Side-chain edits to an antibody Fv against a bacterial DUF1330 domain-containing protein

The starting design is a 232-residue antibody Fv whose heavy chain (HC) and light chain (LC) sit across a helical stretch and the adjoining strands of a bacterial DUF1330 domain-containing protein. All structures and outcomes are computed rather than measured, so every statement about binding is a prediction.

Target sequence: MTAYAILQADITDLDRYESYKPLAAASVAEYGGSYLLRGGDVVSLEGSPPRSRTVILEFESMDAAKRWYESASYSEARPIRQSASEGSLYLVEA

Starting design: VH: QVQLVQSGAEVKKPGASVKVSCKASGYTFTDYVAHWVRQAPGQGLEWMGRILLKNGNTKYAPRLQDRVTMTRDTSTSTVYMELSSLRSEDTAVYYCARADIYAPFSLEYWGQGTTVTVSS VL: DVVMTQSPLSLPVTLGQPASISCKSSQSVQDSDGDIYLNWFQQRPGQSPRRLIYEGSKRDSGVPDRFSGSGSGTDFTLKISRVEAEDVGVYYCMQNKMVPLTFGQGTRLEIK

A model of the two together, with the target as the first chain:
Amino acid sequence: MTAYAILQADITDLDRYESYKPLAAASVAEYGGSYLLRGGDVVSLEGSPPRSRTVILEFESMDAAKRWYESASYSEARPIRQSASEGSLYLVEA
Amino acid sequence: QVQLVQSGAEVKKPGASVKVSCKASGYTFTDYVAHWVRQAPGQGLEWMGRILLKNGNTKYAPRLQDRVTMTRDTSTSTVYMELSSLRSEDTAVYYCARADIYAPFSLEYWGQGTTVTVSS
Amino acid sequence: DVVMTQSPLSLPVTLGQPASISCKSSQSVQDSDGDIYLNWFQQRPGQSPRRLIYEGSKRDSGVPDRFSGSGSGTDFTLKISRVEAEDVGVYYCMQNKMVPLTFGQGTRLEIK
């Protein structure tokens, strides 16, 4: 079953976040992921305003998405993102 | 030096399949992403899909996904694109292109192209 | 799919004069943090495409500085400050923000 990784974040350190992005992209490609949505404009329709940045990744399976998140490659990138932003990253199975 | 050398021109009948090869040299094959792009005569460029050379994972353009298959052979540093159920509108030059794993959609280097003609 | 629209489609230019090519996208090809996912390619007669510009404005290796890219959001421009005979060909913009990757229809540059 196709799986999606959804990042919803507010960037708190833009320069540091910019150093995260190429490392993240390499790790996503290594595990067969694709960017479906990458920092597009957000329009709030109902409820509390969402965080300002949304990224959606597609993986061929939940296992692939989990291996990506736990990978050495993404583990190098993850602390940079976490120190440069506030938000959530979660997986959804289609 | 980086080189992407593609297989020769092909003439096919409607309903057949074609398999185009792209042999890479001058770099570590598995550190890259291969893309295929085609160009019908006198027309623009159409992205067909990509394959991650380390593990063979693929992503195809939605309009072609039920007819295109991309594979690779790491022992020969060769990428393949197969298009089935050929139609006259599949007549095109087919290009392989390479992207770095850190910029996986940045089509930095291109092969010389392979002409595929589909006619009765 | 992100639709990329180029203008003009045909661009006759006198040698030594500037040329300008427009590319508009149906949705932003710029990230919310400012990063730009817009590329320009040159295809000389009988040749494969060659990347000229990536990330909106960065010249690829070996590309002369008479080529420049600019723009933001949905509107982008490729400029050639002084057209030379070797610049004859078709120029394509491409967005690489979202799958599928999509190209403009091309702009044919000719010496008049």

Numbering is sequential along each chain, and edits are always to the binder. HC Leu52, Ile101, Tyr102 and Pro104 cover the target's helical patch of Ala25, Ala26, Ala29 and Glu30. In CDR-L1, LC Asp31, Asp33 and Asp35 cluster around target Lys21, with Arg53 and Glu18 of the target nearby. LC Tyr37 and Lys97 rest against target Arg38. Each trial modifies the incumbent, the best design so far.

1. The predicted effect of LC Asp35→Leu on binding is unfavorable. The aspartate in CDR-L1 forms a salt bridge with target Lys21, although it also lies near the like charge of target Glu18. The leucine has no well-defined placement. Losing the bridge probably costs more than relieving the repulsion saves, and the starting design remains the incumbent.

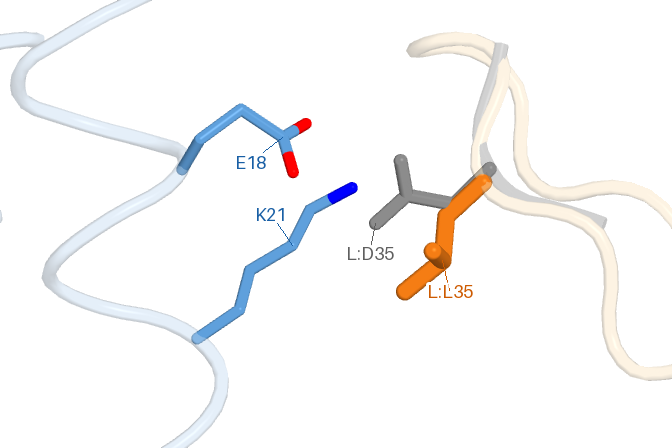
LC Asp35→Leu, with the old side chain in gray, the new one in orange, and target Glu18 and Lys21 in blue. These views use one predicted model apiece and draw its polar contacts as dashes; the discussion ignores those that don't recur across predictions.

2. LC Asp33→Thr is a predicted improvement. The aspartate pairs with target Lys21 and Arg53 but sits close to Glu18. Threonine instead hydrogen-bonds to target Glu18 and Lys21 and nestles against Leu14, Tyr17, Lys21 and Arg53. A small, neutral side chain with a hydroxyl and a methyl group seems to suit this mixture of opposite charges and nonpolar surface. Elsewhere, LC Asp31 gains contact with target Gly39, and LC Tyr37 loses its hydrogen bond to target Arg38. The edit is carried forward.

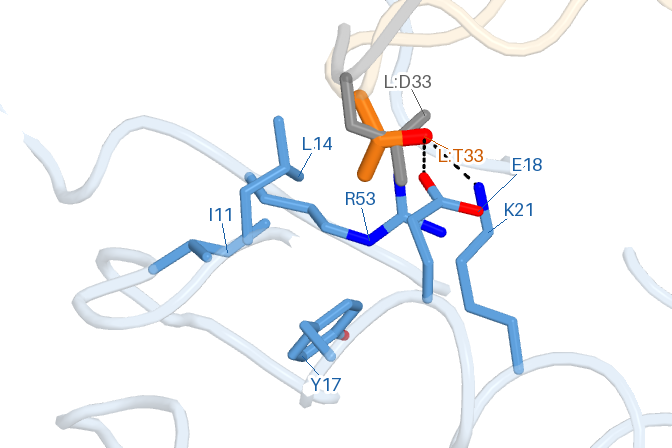
LC Asp33→Thr among target Ile11, Leu14, Tyr17, Glu18, Lys21 and Arg53.

3. LC Met98→Val, compared with the incumbent, is predicted to roughly preserve affinity. The methionine in CDR-L3 lies against target Leu36, whereas the shorter valine only grazes Tyr35, Leu36 and Leu37. LC Ser32 gains packing with target Arg53 and LC Tyr37 a hydrogen bond to target Lys21, while HC Lys59 loses its bond to target Ser34. These shifts may cancel, and the edit is not adopted.

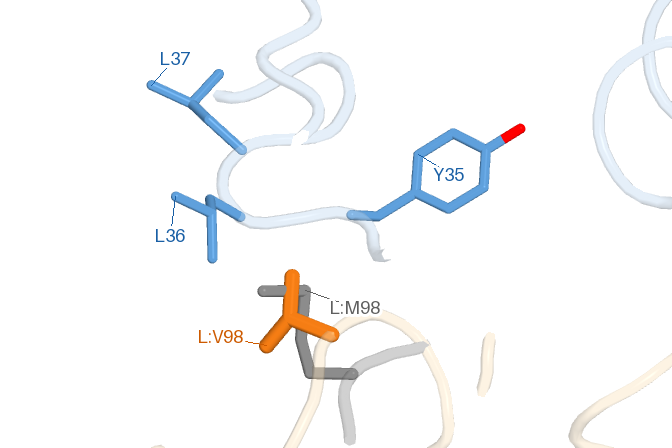
LC Met98→Val beside target Tyr35, Leu36 and Leu37.

4. With LC Val99→Glu, modelled engagement with the target likely intensifies. The valine in CDR-L3 makes no consistent contact, but the longer, polar glutamate reaches target Ser34 and hydrogen-bonds to it. A salt bridge also appears between HC Lys54 and target Glu30, as does a hydrogen bond from LC Tyr37 to target Lys21, so the benefit may be partly indirect. This variant becomes the incumbent.

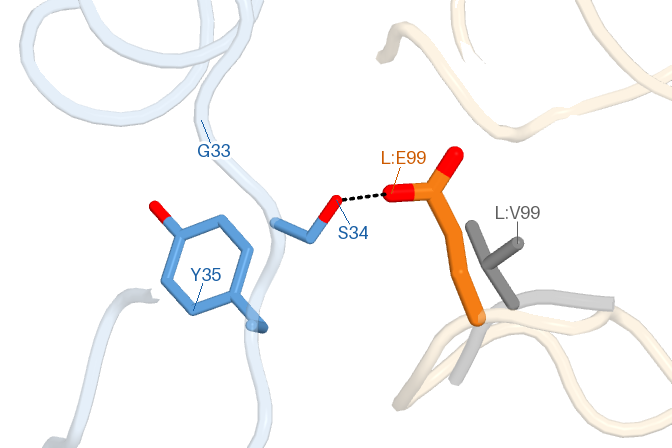
LC Val99→Glu beside target Gly33, Ser34 and Tyr35.

5. The joint effect of HC Lys59→Arg and LC Asp35→Arg on predicted binding is essentially null. In CDR-H2, arginine trades the lysine's hydrogen bond to target Ser34 for packing there, bonds to the backbone of target Gly32 and Glu58, and forms a salt bridge with Glu58. LC Arg35 reverses the aspartate's situation, pairing with target Glu18 while facing the like charge of Lys21. LC Tyr37 loses its bond to target Lys21. The separate effects of the edits are unresolved, and neither is kept.

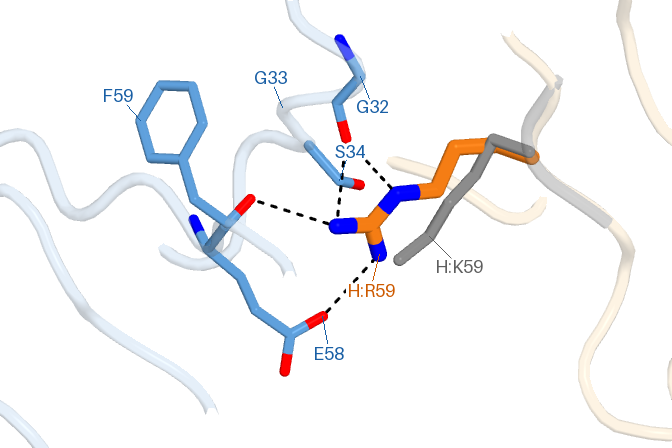
HC Lys59→Arg with target Gly32, Gly33, Ser34, Glu58 and Phe59.

6. LC Tyr37→Glu is a predicted setback. The CDR-L1 tyrosine lies against target Arg38 and hydrogen-bonds to Lys21. Glutamate replaces these contacts with a salt bridge to Arg38. The LC Asn96 backbone also gains a bond to that arginine, while LC Asp31 loses contact with target Gly39. Charge pairing apparently cannot make up for the broad surface of the ring, and the tyrosine stays.

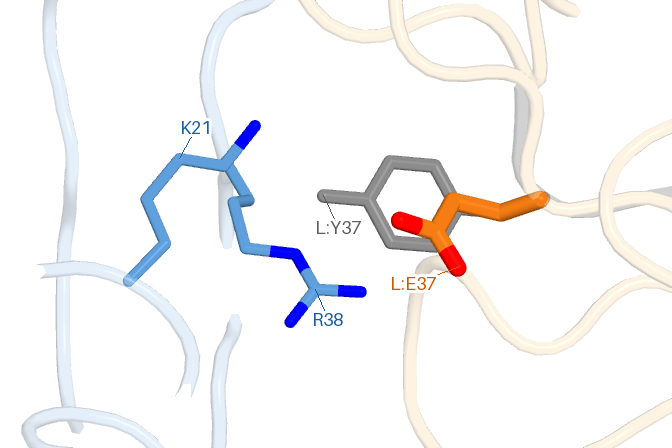
LC Tyr37→Glu with target Lys21 and Arg38.

7. LC Tyr37→Gln is predicted to reduce affinity sharply relative to the incumbent. Glutamine hydrogen-bonds to target Arg38 but reproduces neither the tyrosine's packing there nor its bond to target Lys21. LC Asp31 again loses contact with target Gly39. Glutamine lacks both the ring and glutamate's compensating charge, which may explain the larger drop. The edit is discarded.

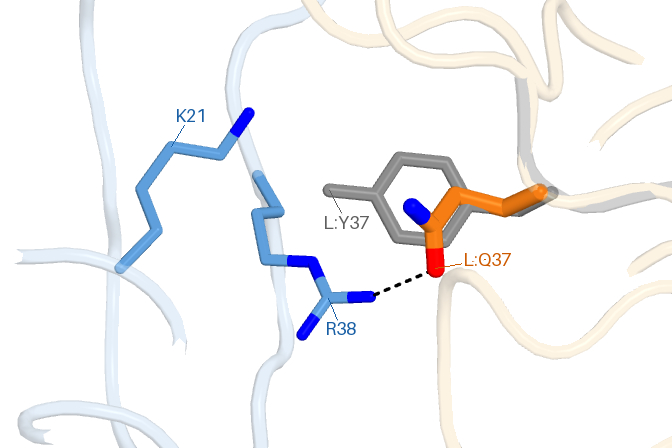
LC Tyr37→Gln with target Lys21 and Arg38.

8. With LC Glu99→Leu, modelled engagement likely fades. The leucine side chain cannot hydrogen-bond to target Ser34 and finds no stable contact of its own. The links from HC Lys54 to target Glu30 and from LC Tyr37 to target Lys21 also disappear, although HC Leu52 gains contact with target Ala29. Like trial 4, this suggests that the position prefers a hydrogen-bonding group to an aliphatic one. Glutamate is retained.

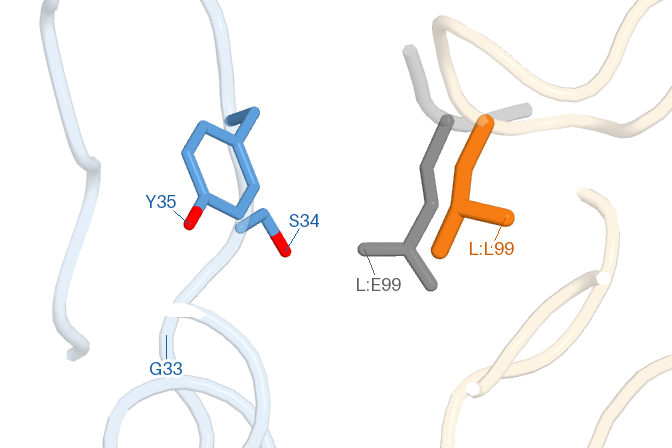
LC Glu99→Leu beside target Gly33, Ser34 and Tyr35.

9. The computed effect of HC Asn55→Tyr on binding is unfavorable. The CDR-H2 asparagine hydrogen-bonds to the backbone of target Glu30. Tyrosine leans on Glu30 and bonds to it, but the backbone bond is gone, along with the salt bridge from HC Lys54. The bulky ring may disturb the way this loop holds the glutamate. The incumbent is unchanged.

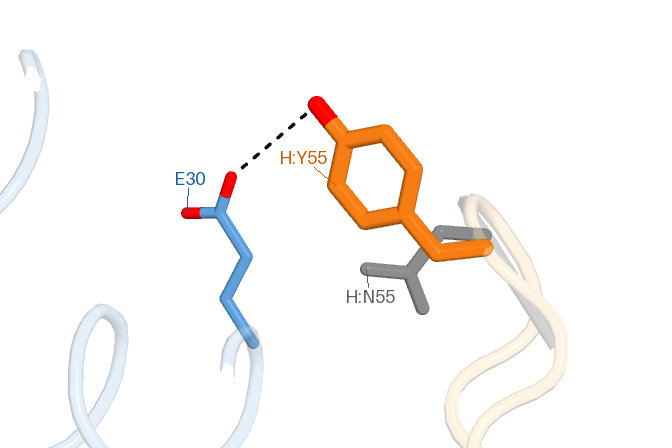
HC Asn55→Tyr next to target Glu30.

10. LC Met98→Val, now made in the presence of LC Glu99, is a predicted improvement. Where methionine contacts target Leu36, valine settles against Tyr35, and HC Lys59 gains packing with target Ser34. The same edit makes only marginal contact and is neutral in trial 3, so the neighboring glutamate plausibly positions CDR-L3 for a branched side chain to meet the aromatic residue. The edit is carried forward.

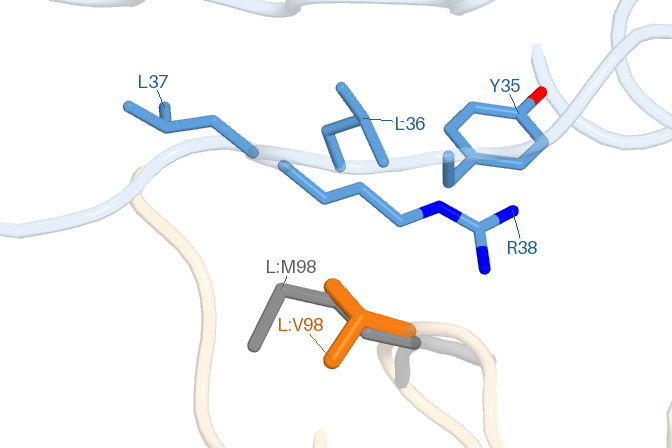
LC Met98→Val with target Tyr35, Leu36, Leu37 and Arg38.

11. LC Ser32→Pro, compared with the incumbent, is predicted to reduce affinity greatly. The CDR-L1 serine fits against target Gly39 and Arg53, with a backbone-to-backbone hydrogen bond to the glycine and a further bond to the arginine. Proline keeps only the packing with Gly39. It has neither a backbone NH nor a hydroxyl, and its ring may also distort the loop, since LC Thr33 loses contact with target Tyr17 and LC Tyr37 its bond to target Lys21. Serine stays.

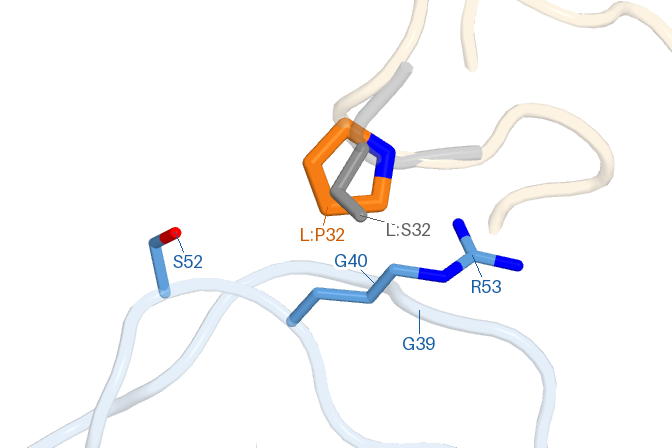
LC Ser32→Pro with target Gly39, Gly40, Ser52 and Arg53.

12. With HC Leu53→Tyr, modelled engagement likely intensifies. Neither side chain at this CDR-H2 position touches the target consistently, so the contacts do not explain the result. The variant becomes the incumbent.

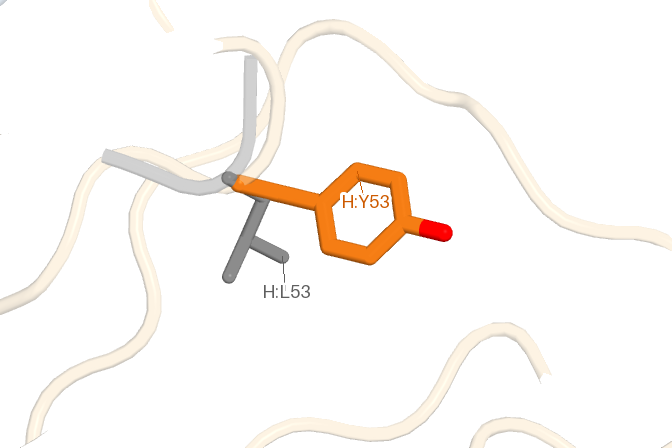
HC Leu53→Tyr, with no target residue near enough to be drawn.

13. LC Asp35→Leu, repeated on the present incumbent, has an unfavorable effect on predicted binding. Leucine merely brushes target Glu18 and Lys21, and the aspartate's salt bridge to Lys21 is lost. The agreement with trial 1 suggests that a nonpolar side chain has little to offer beside these charged residues. Aspartate is retained.

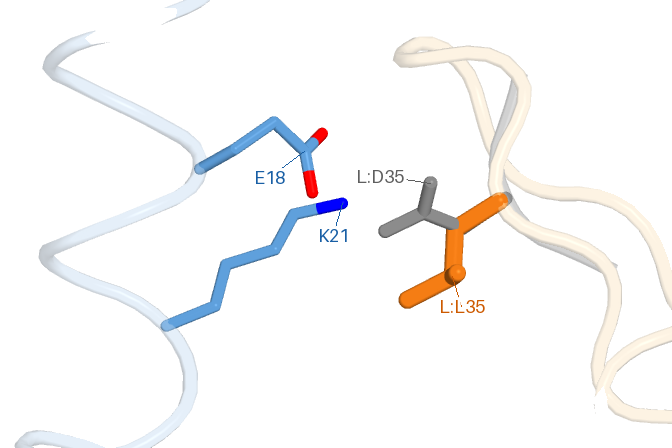
LC Asp35→Leu beside target Glu18 and Lys21.

14. HC Asn57→Val and LC Val98→Ile together are a predicted improvement. In CDR-H2, valine gives up the asparagine's hydrogen bond to the target Glu30 backbone and only skims Ala29 through Gly32. LC Ile98 lies against target Tyr35, where its predecessor meets Tyr35 and Leu36. HC Lys59 switches from packing to hydrogen bonding at target Ser34, and LC Glu99 loses a backbone bond to target Tyr35. These contacts offer no clear reason for the gain, and neither edit can be credited alone. Both are carried forward.

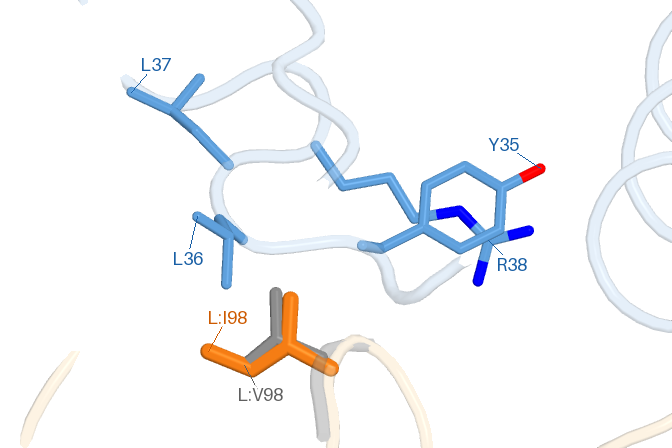
LC Val98→Ile with target Tyr35, Leu36, Leu37 and Arg38.

15. HC Ala103→Asn is predicted to leave affinity about level with the incumbent's. Neither residue at this CDR-H3 position holds a contact with the target, which may explain the indifference, although HC Lys59 loses its hydrogen bond to target Ser34. The edit is not adopted.

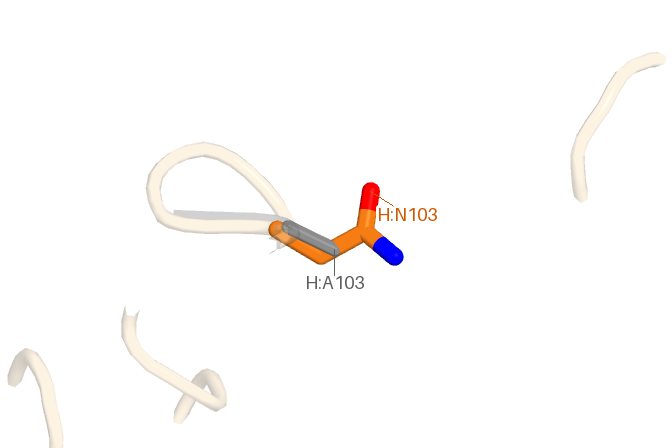
HC Ala103→Asn, with no target residue near enough to be drawn.

The best design overall comes from trial 14 and carries HC Leu53→Tyr and Asn57→Val with LC Asp33→Thr, Met98→Ile and Val99→Glu. It is predicted to bind far better than the starting design, and its interface is modelled with confidence.

Final design: VH: QVQLVQSGAEVKKPGASVKVSCKASGYTFTDYVAHWVRQAPGQGLEWMGRILYKNGVTKYAPRLQDRVTMTRDTSTSTVYMELSSLRSEDTAVYYCARADIYAPFSLEYWGQGTTVTVSS VL: DVVMTQSPLSLPVTLGQPASISCKSSQSVQDSTGDIYLNWFQQRPGQSPRRLIYEGSKRDSGVPDRFSGSGSGTDFTLKISRVEAEDVGVYYCMQNKIEPLTFGQGTRLEIK

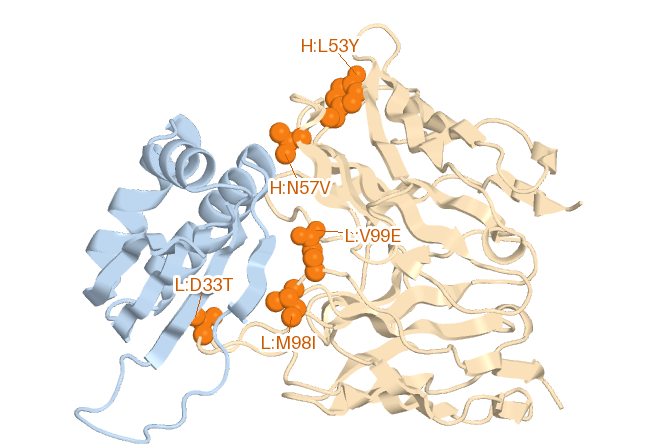
The final complex, with the target in pale blue, the binder in pale orange, and side chains that differ from the start as orange spheres.

Around target Glu18, Lys21 and Arg53, the predictions favor a CDR-L1 that mixes charged and neutral polar groups. Aspartates at LC 31 and 35 supply salt bridges, threonine at LC 33 combines hydrogen bonding with nonpolar contact, and serine at LC 32 holds the target backbone at Gly39. Along the strands, they favor tyrosine at LC 37 against target Arg38, a branched nonpolar residue at LC 98 against target Tyr35, and glutamate at LC 99 reaching target Ser34.

In the modelled heavy chain, HC Ile101, Tyr102 and Pro104 cover the nonpolar helical face and HC Phe105 meets target Tyr35, though no trial varies them. HC Arg50, Lys54, Asn55 and Lys59 provide polar links to target Glu30, Gly33, Ser34 and Glu58. Tyrosine is preferred to leucine at HC 53 without an evident contact, and valine at HC 57 is supported only alongside LC Ile98. The predictions disfavor proline at LC 32, leucine at LC 35 or 99, glutamate or glutamine at LC 37, and tyrosine at HC 55, even where the replacement brings a new hydrogen bond or salt bridge of its own.